The starting design is a nanobody (VHH) modelled against a DUF4248 domain-containing protein from Bacteroidaceae. Its CDR1 and CDR2 loops and the adjoining framework rest on the target's helices, while CDR3 runs alongside a loop near the target's N-terminus.

Target sequence: MKEEMEKDERFIIRTYEKAELAHLYNPNMPLVSAMRKLRAWIRRNRQLTDALTATGENKRDHSYTPRQVSLIVAVLGEP

Starting nanobody: QVQLQESGGGLVQPGGSLRLSCAASGRTDGIDFASWFRQAPGKEREFVAVAFWSIDLTFYADSVQGRFTVSRDDAKNTVYLQMNSLKPEDTAVYYCAIAVLDYDGRLTQYWGQGTQVTVSS

Co-folded model of the target and the binder:
């Protein structure tokens, strides 16, 4: 439902499942597509990718840590 | 509540320089990072640069690396974007976004109104 309500729903920096964060950025597409798009957006910025690697991000992880979420939001804007 | 005042845009020839400023006022304790974005007509908004307050870290989009420098003046709650070696493809409305993080981990991004930068002969 498209809302027209006042938005005071603010994004919270916390641990997110990767799928959870991808859905927030692209809620109107299938989750596999949203995940692929989020990964592509992150890869567009080499410094972001390097910063995520420096925090120990592993492709097998299902979640982003709060630090990783902050880095992503700083580059992509909040969802 | 935070208000942003952006300034420094304008018309400049290729190869020229401009410095954008984004001054934050209001409840500015807790600023975590400040980002610059830009949007050209008909294109998606794109990331330009970010500076973090809590750690000494800055990022740039690949397209501006080496030409743009983000900096801050903590006493004035102001972030700057120094743009050198400007190209016509840098023409866009530039937006400052300042993120404030409260103790509960809630992040609020405040956006400036945008300032036009035009690089043209």
């Amino acid at each position: 439902m498209k809302e027209e309500m006042e938005k005071d729903e603010r994004f919270i920096i916390r641990t997110y499942e990767k799928a959870e964060l991808a859905h927030l950025y692209n809620p109107n597409m299938p989750l596999v597509s949203a995940m692929r798009k989020l990964r592509a957006w992150i890869r567009r910025n080499r410094q972001l990718t390097d910063a995520l690697t420096a925090t120990g991000e592993n492709k097998r992880d299902h979640s982003y840590t709060p630090r990783q979420v902050s880095l992503i939001v700083a580059v992509l804007g909040e969802p | 509540q935070v208000q942003l005042q952006e300034s420094g845009g304008g018309l400049v020839q290729p190869g020229g320089s401009l410095r954008l400023s984004c001054a934050a006022s209001g409840r500015t304790d807790g600023i975590d990072f400040a980002s610059w974005f830009r949007q050209a007509p008909g294109k998606e908004r794109e990331f330009v640069a970010v500076a973090f307050w809590s750690i000494d870290l800055t990022f740039y989009a690949d397209s501006v690396q080496g030409r743009f420098t983000v900096s801050r003046d903590d006493a004035k709650n102001t972030v700057y974007l120094q743009m050198n070696s400007l190209k016509p493809e840098d023409t866009a409305v530039y937006y400052c976004a300042i993120a404030v993080l409260d103790y509960d981990g809630r992040l609020t991004q405040y956006w400036g109104q945008g300032t036009q930068v035009t690089v043209s002969s």

Numbering is sequential along each chain and follows no antibody scheme. On the helices, the nanobody's F33, F37, F47, F52 and F59 cover a nonpolar patch around target L71, V73, A74 and V75. In CDR3, G105 and L107 form backbone hydrogen bonds with target I13 and F11. Every structure and every effect on binding described here comes from computation rather than experiment.

Round 1 makes the edit S35L in CDR1, where the serine hydrogen-bonds to the backbone of target A74. Predicted binding is much weaker, and the starting design remains the running best. The variant cannot be placed reliably on the target. Leucine has no hydroxyl to supply that bond and is probably too bulky for the space.

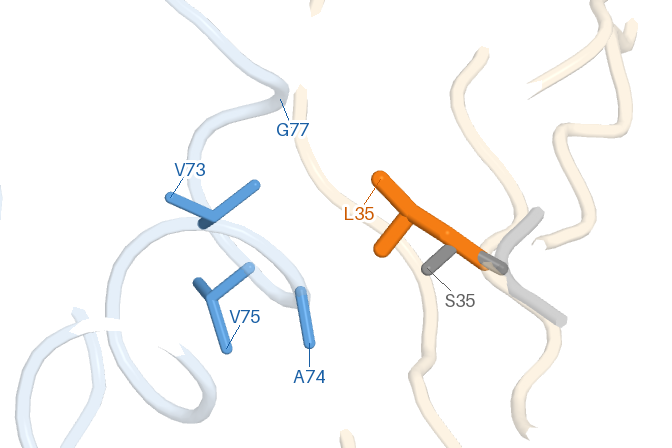
S35L, overlaid on the earlier pose, with the old side chain gray, the new one orange and target V73, A74, V75 and G77 blue. Each close-up shows one of several predicted models, with close polar atoms joined by dashes; the text follows the consensus of the predictions, so the two can differ.

Round 2 tries F59L in CDR2, replacing a ring that lies against target Q47, L48, L71 and V75. The modelled interaction gets much stronger, and this variant becomes the running best. Of those partners, leucine keeps only Q47. Elsewhere, binder D62 gains a hydrogen bond to the backbone of target R46 and binder R106 a salt bridge with target D8, while binder L107 leaves target I13. The smaller side chain may let the nanobody settle differently, since the local contacts alone do not explain the gain.

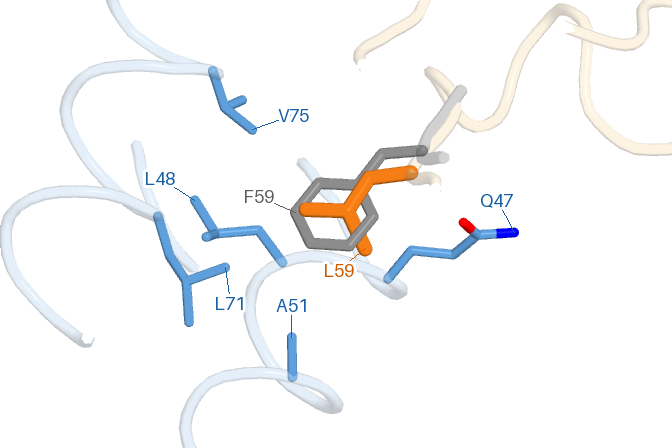
F59L beside target Q47, L48, A51, L71 and V75.

Round 3 combines L59F with D104R and R106Y in CDR3. L59 touches target Q47, and D104 grazes target I12. R106 pairs with target D8 and lies against target I12 and the like-charged R10. Predicted binding weakens, so the edits are dropped. F59 recovers its former contacts, R104 stays peripheral, and Y106 keeps the packing without the salt bridge. Undoing F59L is a plausible cause, though it is not tested alone here.

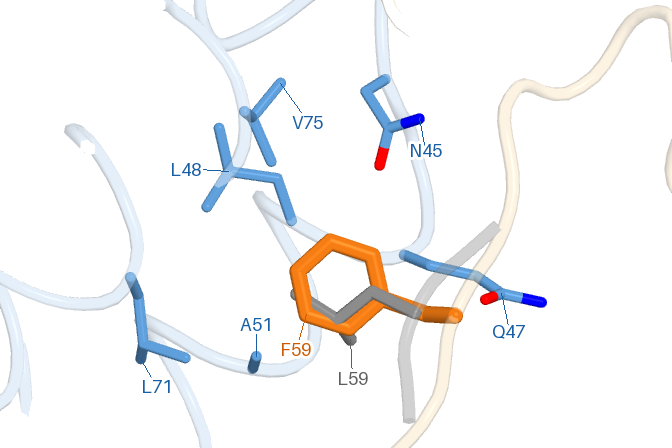
L59F among target Q47, L48, L71 and V75.

Round 4 introduces D32G, G105N and R106Q. D32, in CDR1, hydrogen-bonds to target S70, G105 pairs with the backbone of target I13, and R106 bridges to target D8. The result is a weaker modelled interaction, and the running best stands. N105 retains the backbone bond and adds packing on target I13, and Q106 hydrogen-bonds to target R10. These gains may not repay the lost links to target S70 and D8.

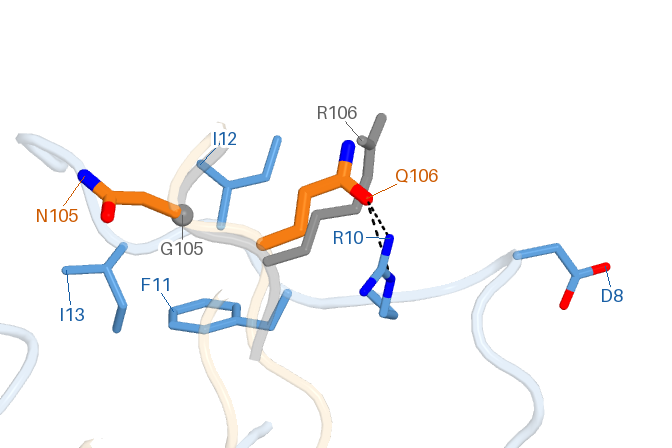
R106Q and G105N with target D8, R10, F11, I12 and I13.

Round 5 brings together I55D, L59F and D104R. Beforehand, I55 in CDR2 rests on target R67, L59 meets target Q47, and D104 brushes target I12. Predicted binding is about the same, and nothing is carried forward. D55 forms a salt bridge with target R67, while F59 and R104 behave as in round 3. The new charge pair may offset a cost from the other edits, but this variant also keeps R106, so comparing the rounds does not isolate it.

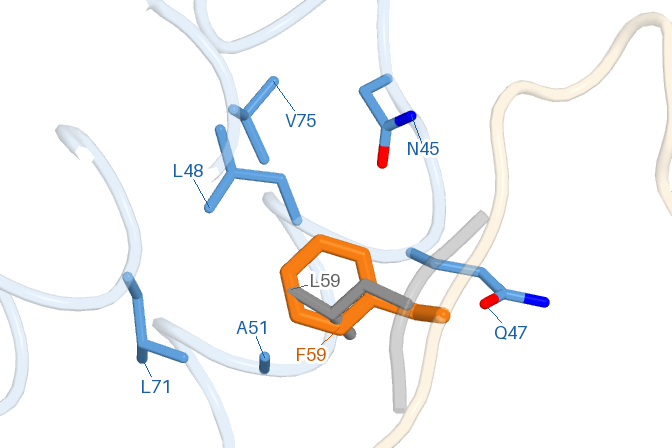
L59F with target N45, Q47, L48, A51, L71 and V75.

Round 6 makes W53Y and S54A, at CDR2 positions that have no lasting contact with the target. The modelled interaction is essentially unchanged, and the running best stays. Neither new residue engages the target, although binder R106 adds a hydrogen bond to the backbone of target D8. These side chains probably lie too far from the interface for modest edits to matter.

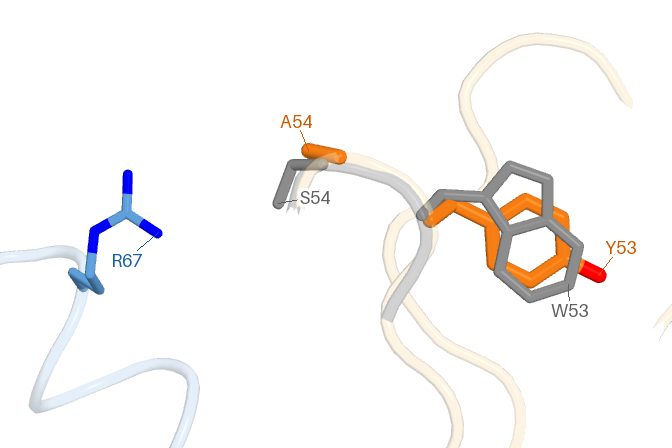
S54A and W53Y, shown with target R67.

Round 7 tests F33M in CDR1, where the ring covers target V73 and A74. Predicted binding becomes far weaker, and the edit is discarded. No dependable bound arrangement emerges for the variant. Methionine is also nonpolar, which suggests that this patch needs the broad, rigid face of a ring as well as hydrophobicity.

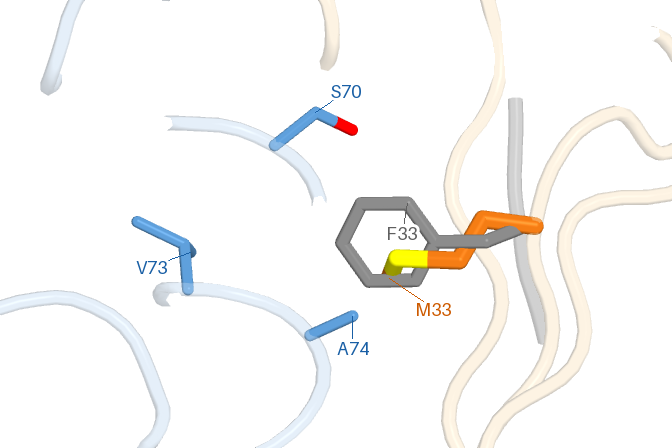
F33M, overlaid on the earlier pose, near target S70, V73 and A74.

Round 8 applies D32L, T58G and L59M. D32 supplies the hydrogen bond to target S70, while T58 lightly touches target Q47 and L59 packs against it. The modelled interaction gets much weaker, leaving the running best in place. L32 only skims target S70, whereas G58 and M59 keep much the same contacts as their predecessors. Losing the D32 bond, as in round 4, may contribute, and glycine could also loosen CDR2.

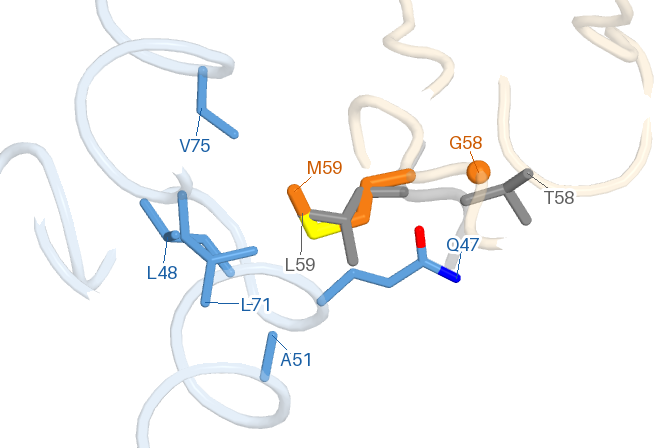
L59M and T58G beside target Q47, L48, A51, L71 and V75.

Round 9 turns to L107N in CDR3. The leucine pairs with the backbone of target F11 and packs against target F11 and E78. Much weaker predicted binding follows, and leucine is retained. The model finds no trustworthy placement for this variant. Asparagine could in principle make the same backbone bond, so the likely problem is a polar amide where a nonpolar side chain had been sheltered.

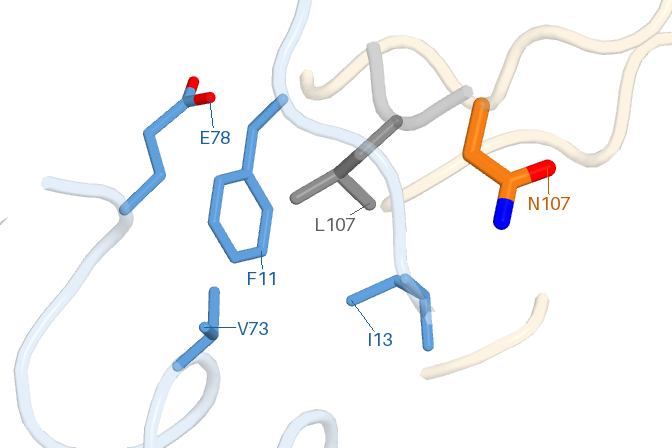
L107N, overlaid on the earlier pose, with target F11, I13, V73 and E78.

Round 10 joins I55D, R106Y and Q109M. I55 lies on target R67, R106 pairs with target D8 while close to target R10, and Q109 in CDR3 now hardly reaches target E78. Predicted binding is stronger, and all three edits enter the running best. D55 makes a salt bridge with target R67, Y106 packs on target R10 and I12, and M109 lies along target E78. Binder L59 and L107 also pick up target A51 and I13, respectively, though T108 loses a hydrogen bond to target R10. Better charge matching around the target's arginines is a reasonable explanation, but no single edit can take the credit.

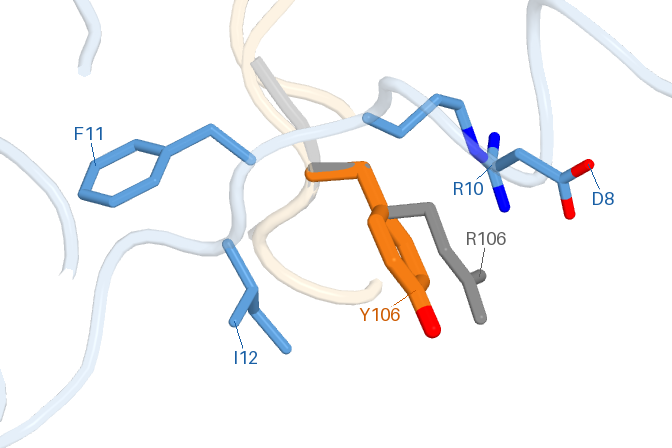
R106Y beside target D8, R10, F11 and I12.

Round 11 pairs F33L with S54D. F33 sits over target V73 and A74, and S54 now just reaches target R67. The modelled interaction is far weaker, and neither edit is kept. L33 holds target A74 but loses V73, D54 finds no steady partner, and binder L107 stops packing on target F11. Together with round 7, this points to the missing ring, although S54D may share the cost.

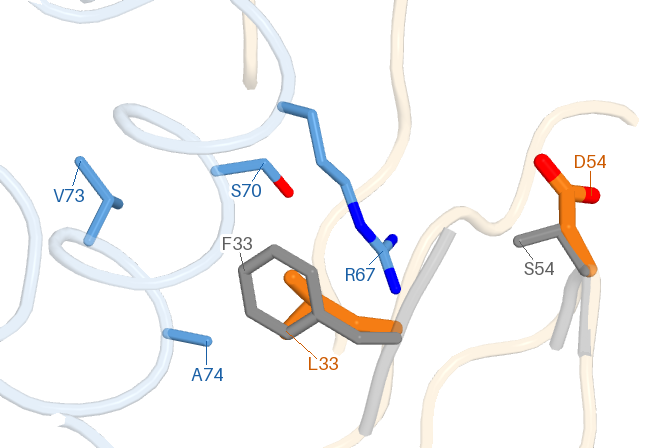
F33L and S54D with target R67, S70, V73 and A74.

Round 12 makes F52L and L107V. F52 in CDR2 spans target S70, L71 and A74, and L107 lies against target F11 and I13. Predicted binding weakens sharply, so the running best is unchanged. L52 reaches only target L71. V107 keeps its backbone bond but packs only on target I13, which binder L101 no longer touches. Shrinking both side chains probably leaves the helix and the loop poorly covered.

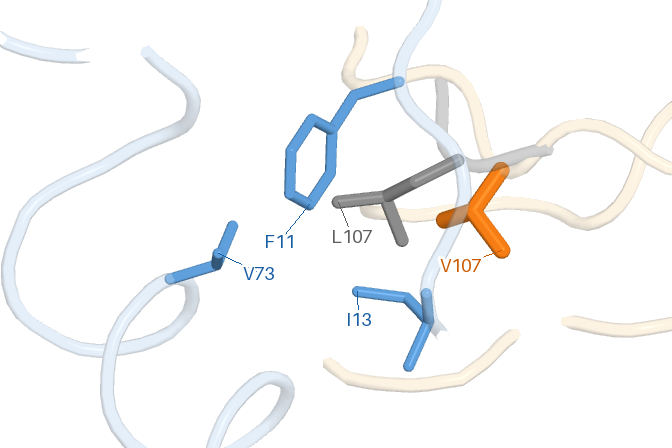
L107V near target F11, I13 and V73.

Round 13 combines D56G and L107F. D56 in CDR2 has no stable target partner, while L107 bonds to the backbone of target F11 and packs on target F11 and I13. The modelled interaction gets stronger, and both edits are carried forward. G56 remains out of contact. F107 packs on target I13 and moves its backbone bond to that residue. Binder F33 extends to target I13 and S70, and binder F37 to target L76, while binder Y60, D62 and L101 lose contacts. The larger ring may help the nanobody fit between loop and helix, though an effect of glycine on CDR2 cannot be excluded.

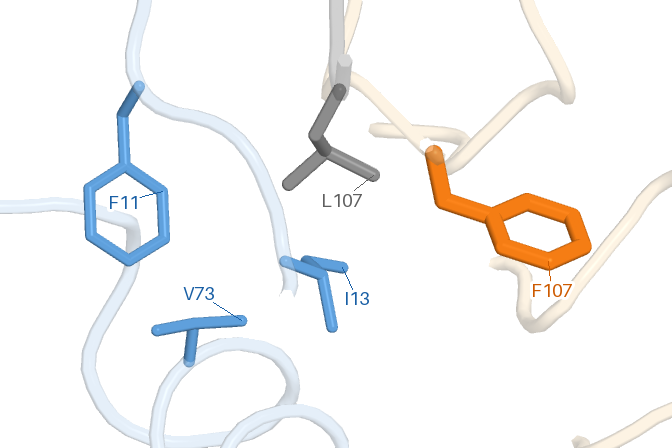
L107F near target F11, I13 and V73.

Round 14 tries F33L with S35R. F33 now touches target I13, S70, V73 and A74, and S35 still bonds to the backbone of target A74. Predicted binding is much weaker, and the pair is set aside. R35 gains a salt bridge with target E78, but the nanobody shifts, L33 makes only glancing contact, and binder D32 and F37 lose contacts on the helix. As with leucine in round 1, a large residue at position 35 seems hard to accommodate, and losing the F33 ring probably compounds the problem.

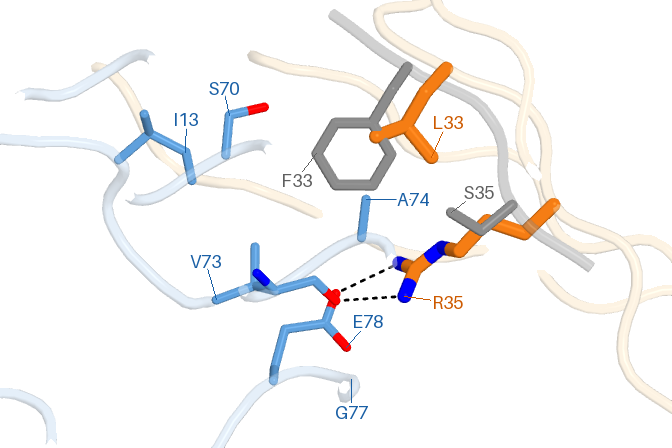
F33L and S35R with target I13, S70, V73, A74 and E78.

Round 15 introduces L57D, A99I and M109L. L57 in CDR2 skims target A51, R67 and L71, A99 in CDR3 grazes target I13, and M109 packs on target V73 and E78. The modelled interaction weakens greatly, and the running best holds. D57 only brushes target R67, I99 has no steady contact, and L109 scarcely meets target E78. The nanobody moves, costing F33 and F37 some of their packing. Branched leucine may lack methionine's reach, but any of the edits could cause the displacement.

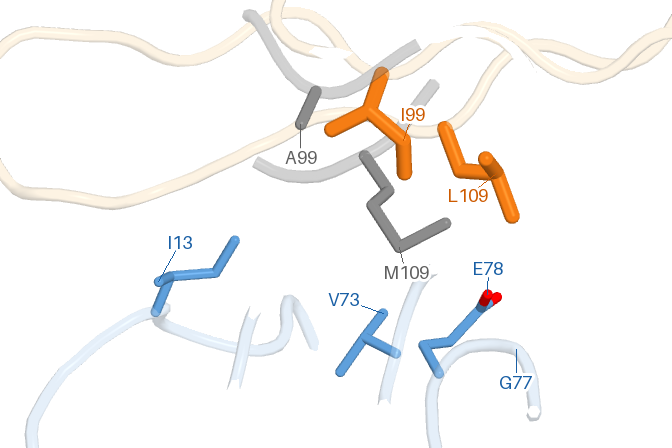
M109L and A99I with target I13, V73, G77 and E78.

Round 16 applies F52Y, D55T and D102G. F52 covers target S70, L71 and A74, while D55 and the CDR3 residue D102 form salt bridges with target R67 and R10, respectively. Predicted binding comes out far weaker, and the edits are dropped. Y52 adds a hydrogen bond to the backbone of target L71 but no longer packs on target S70, and both salt bridges disappear. Their loss probably outweighs the new bond, although the tyrosine itself may also fit less well.

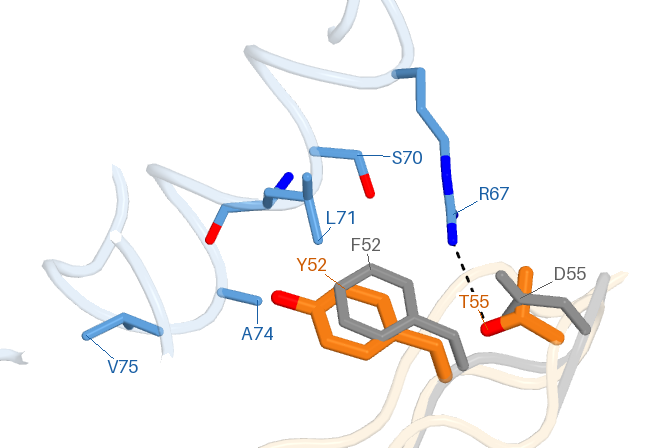
F52Y and D55T beside target R67, S70, L71, A74 and V75.

The best design overall is the one from round 13. It carries I55D, D56G, F59L, R106Y, L107F and Q109M, its interface is modelled with confidence, and its predicted binding is much stronger than that of the starting design.

Final nanobody: QVQLQESGGGLVQPGGSLRLSCAASGRTDGIDFASWFRQAPGKEREFVAVAFWSDGLTLYADSVQGRFTVSRDDAKNTVYLQMNSLKPEDTAVYYCAIAVLDYDGYFTMYWGQGTQVTVSS

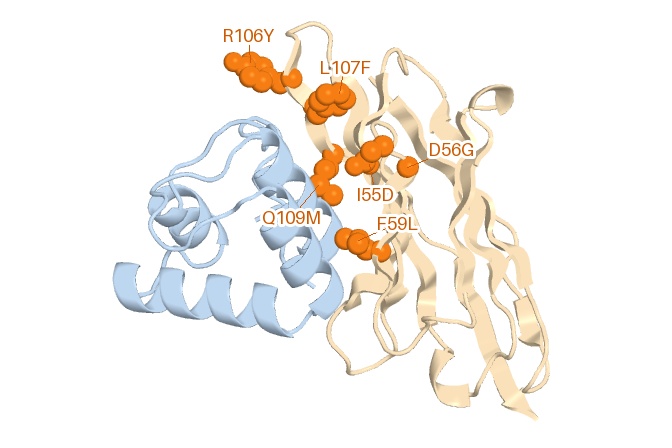
The final complex, with the target pale blue, the nanobody pale orange and the side chains that differ from the start as orange spheres.

Against this target, the predictions favor a binder that covers the helix from target S70 to L76 with aromatic side chains. Binder F33 has the clearest support, with F52, F37 and F47 completing the cover. Beside them, position 35 is best kept a small hydrogen-bonding serine, D32 supplies a bond to target S70, and leucine suits position 59 better than phenylalanine. Along the target's N-terminal loop, the models favor backbone pairing with CDR3 and a large nonpolar residue at binder position 107.

Around that core, the evidence comes from combined edits. It favors acidic residues at binder positions 55 and 102, facing target R67 and R10, along with tyrosine at 106 and methionine at 109. The edits to avoid are those that add bulk at 35, remove the ring at 33 or make 107 polar, and probably those that shrink 52 and 107 or remove the aspartates at 32, 55 and 102. In these models, a new hydrogen bond or salt bridge does not make up for disturbed nonpolar packing at the centre of the interface.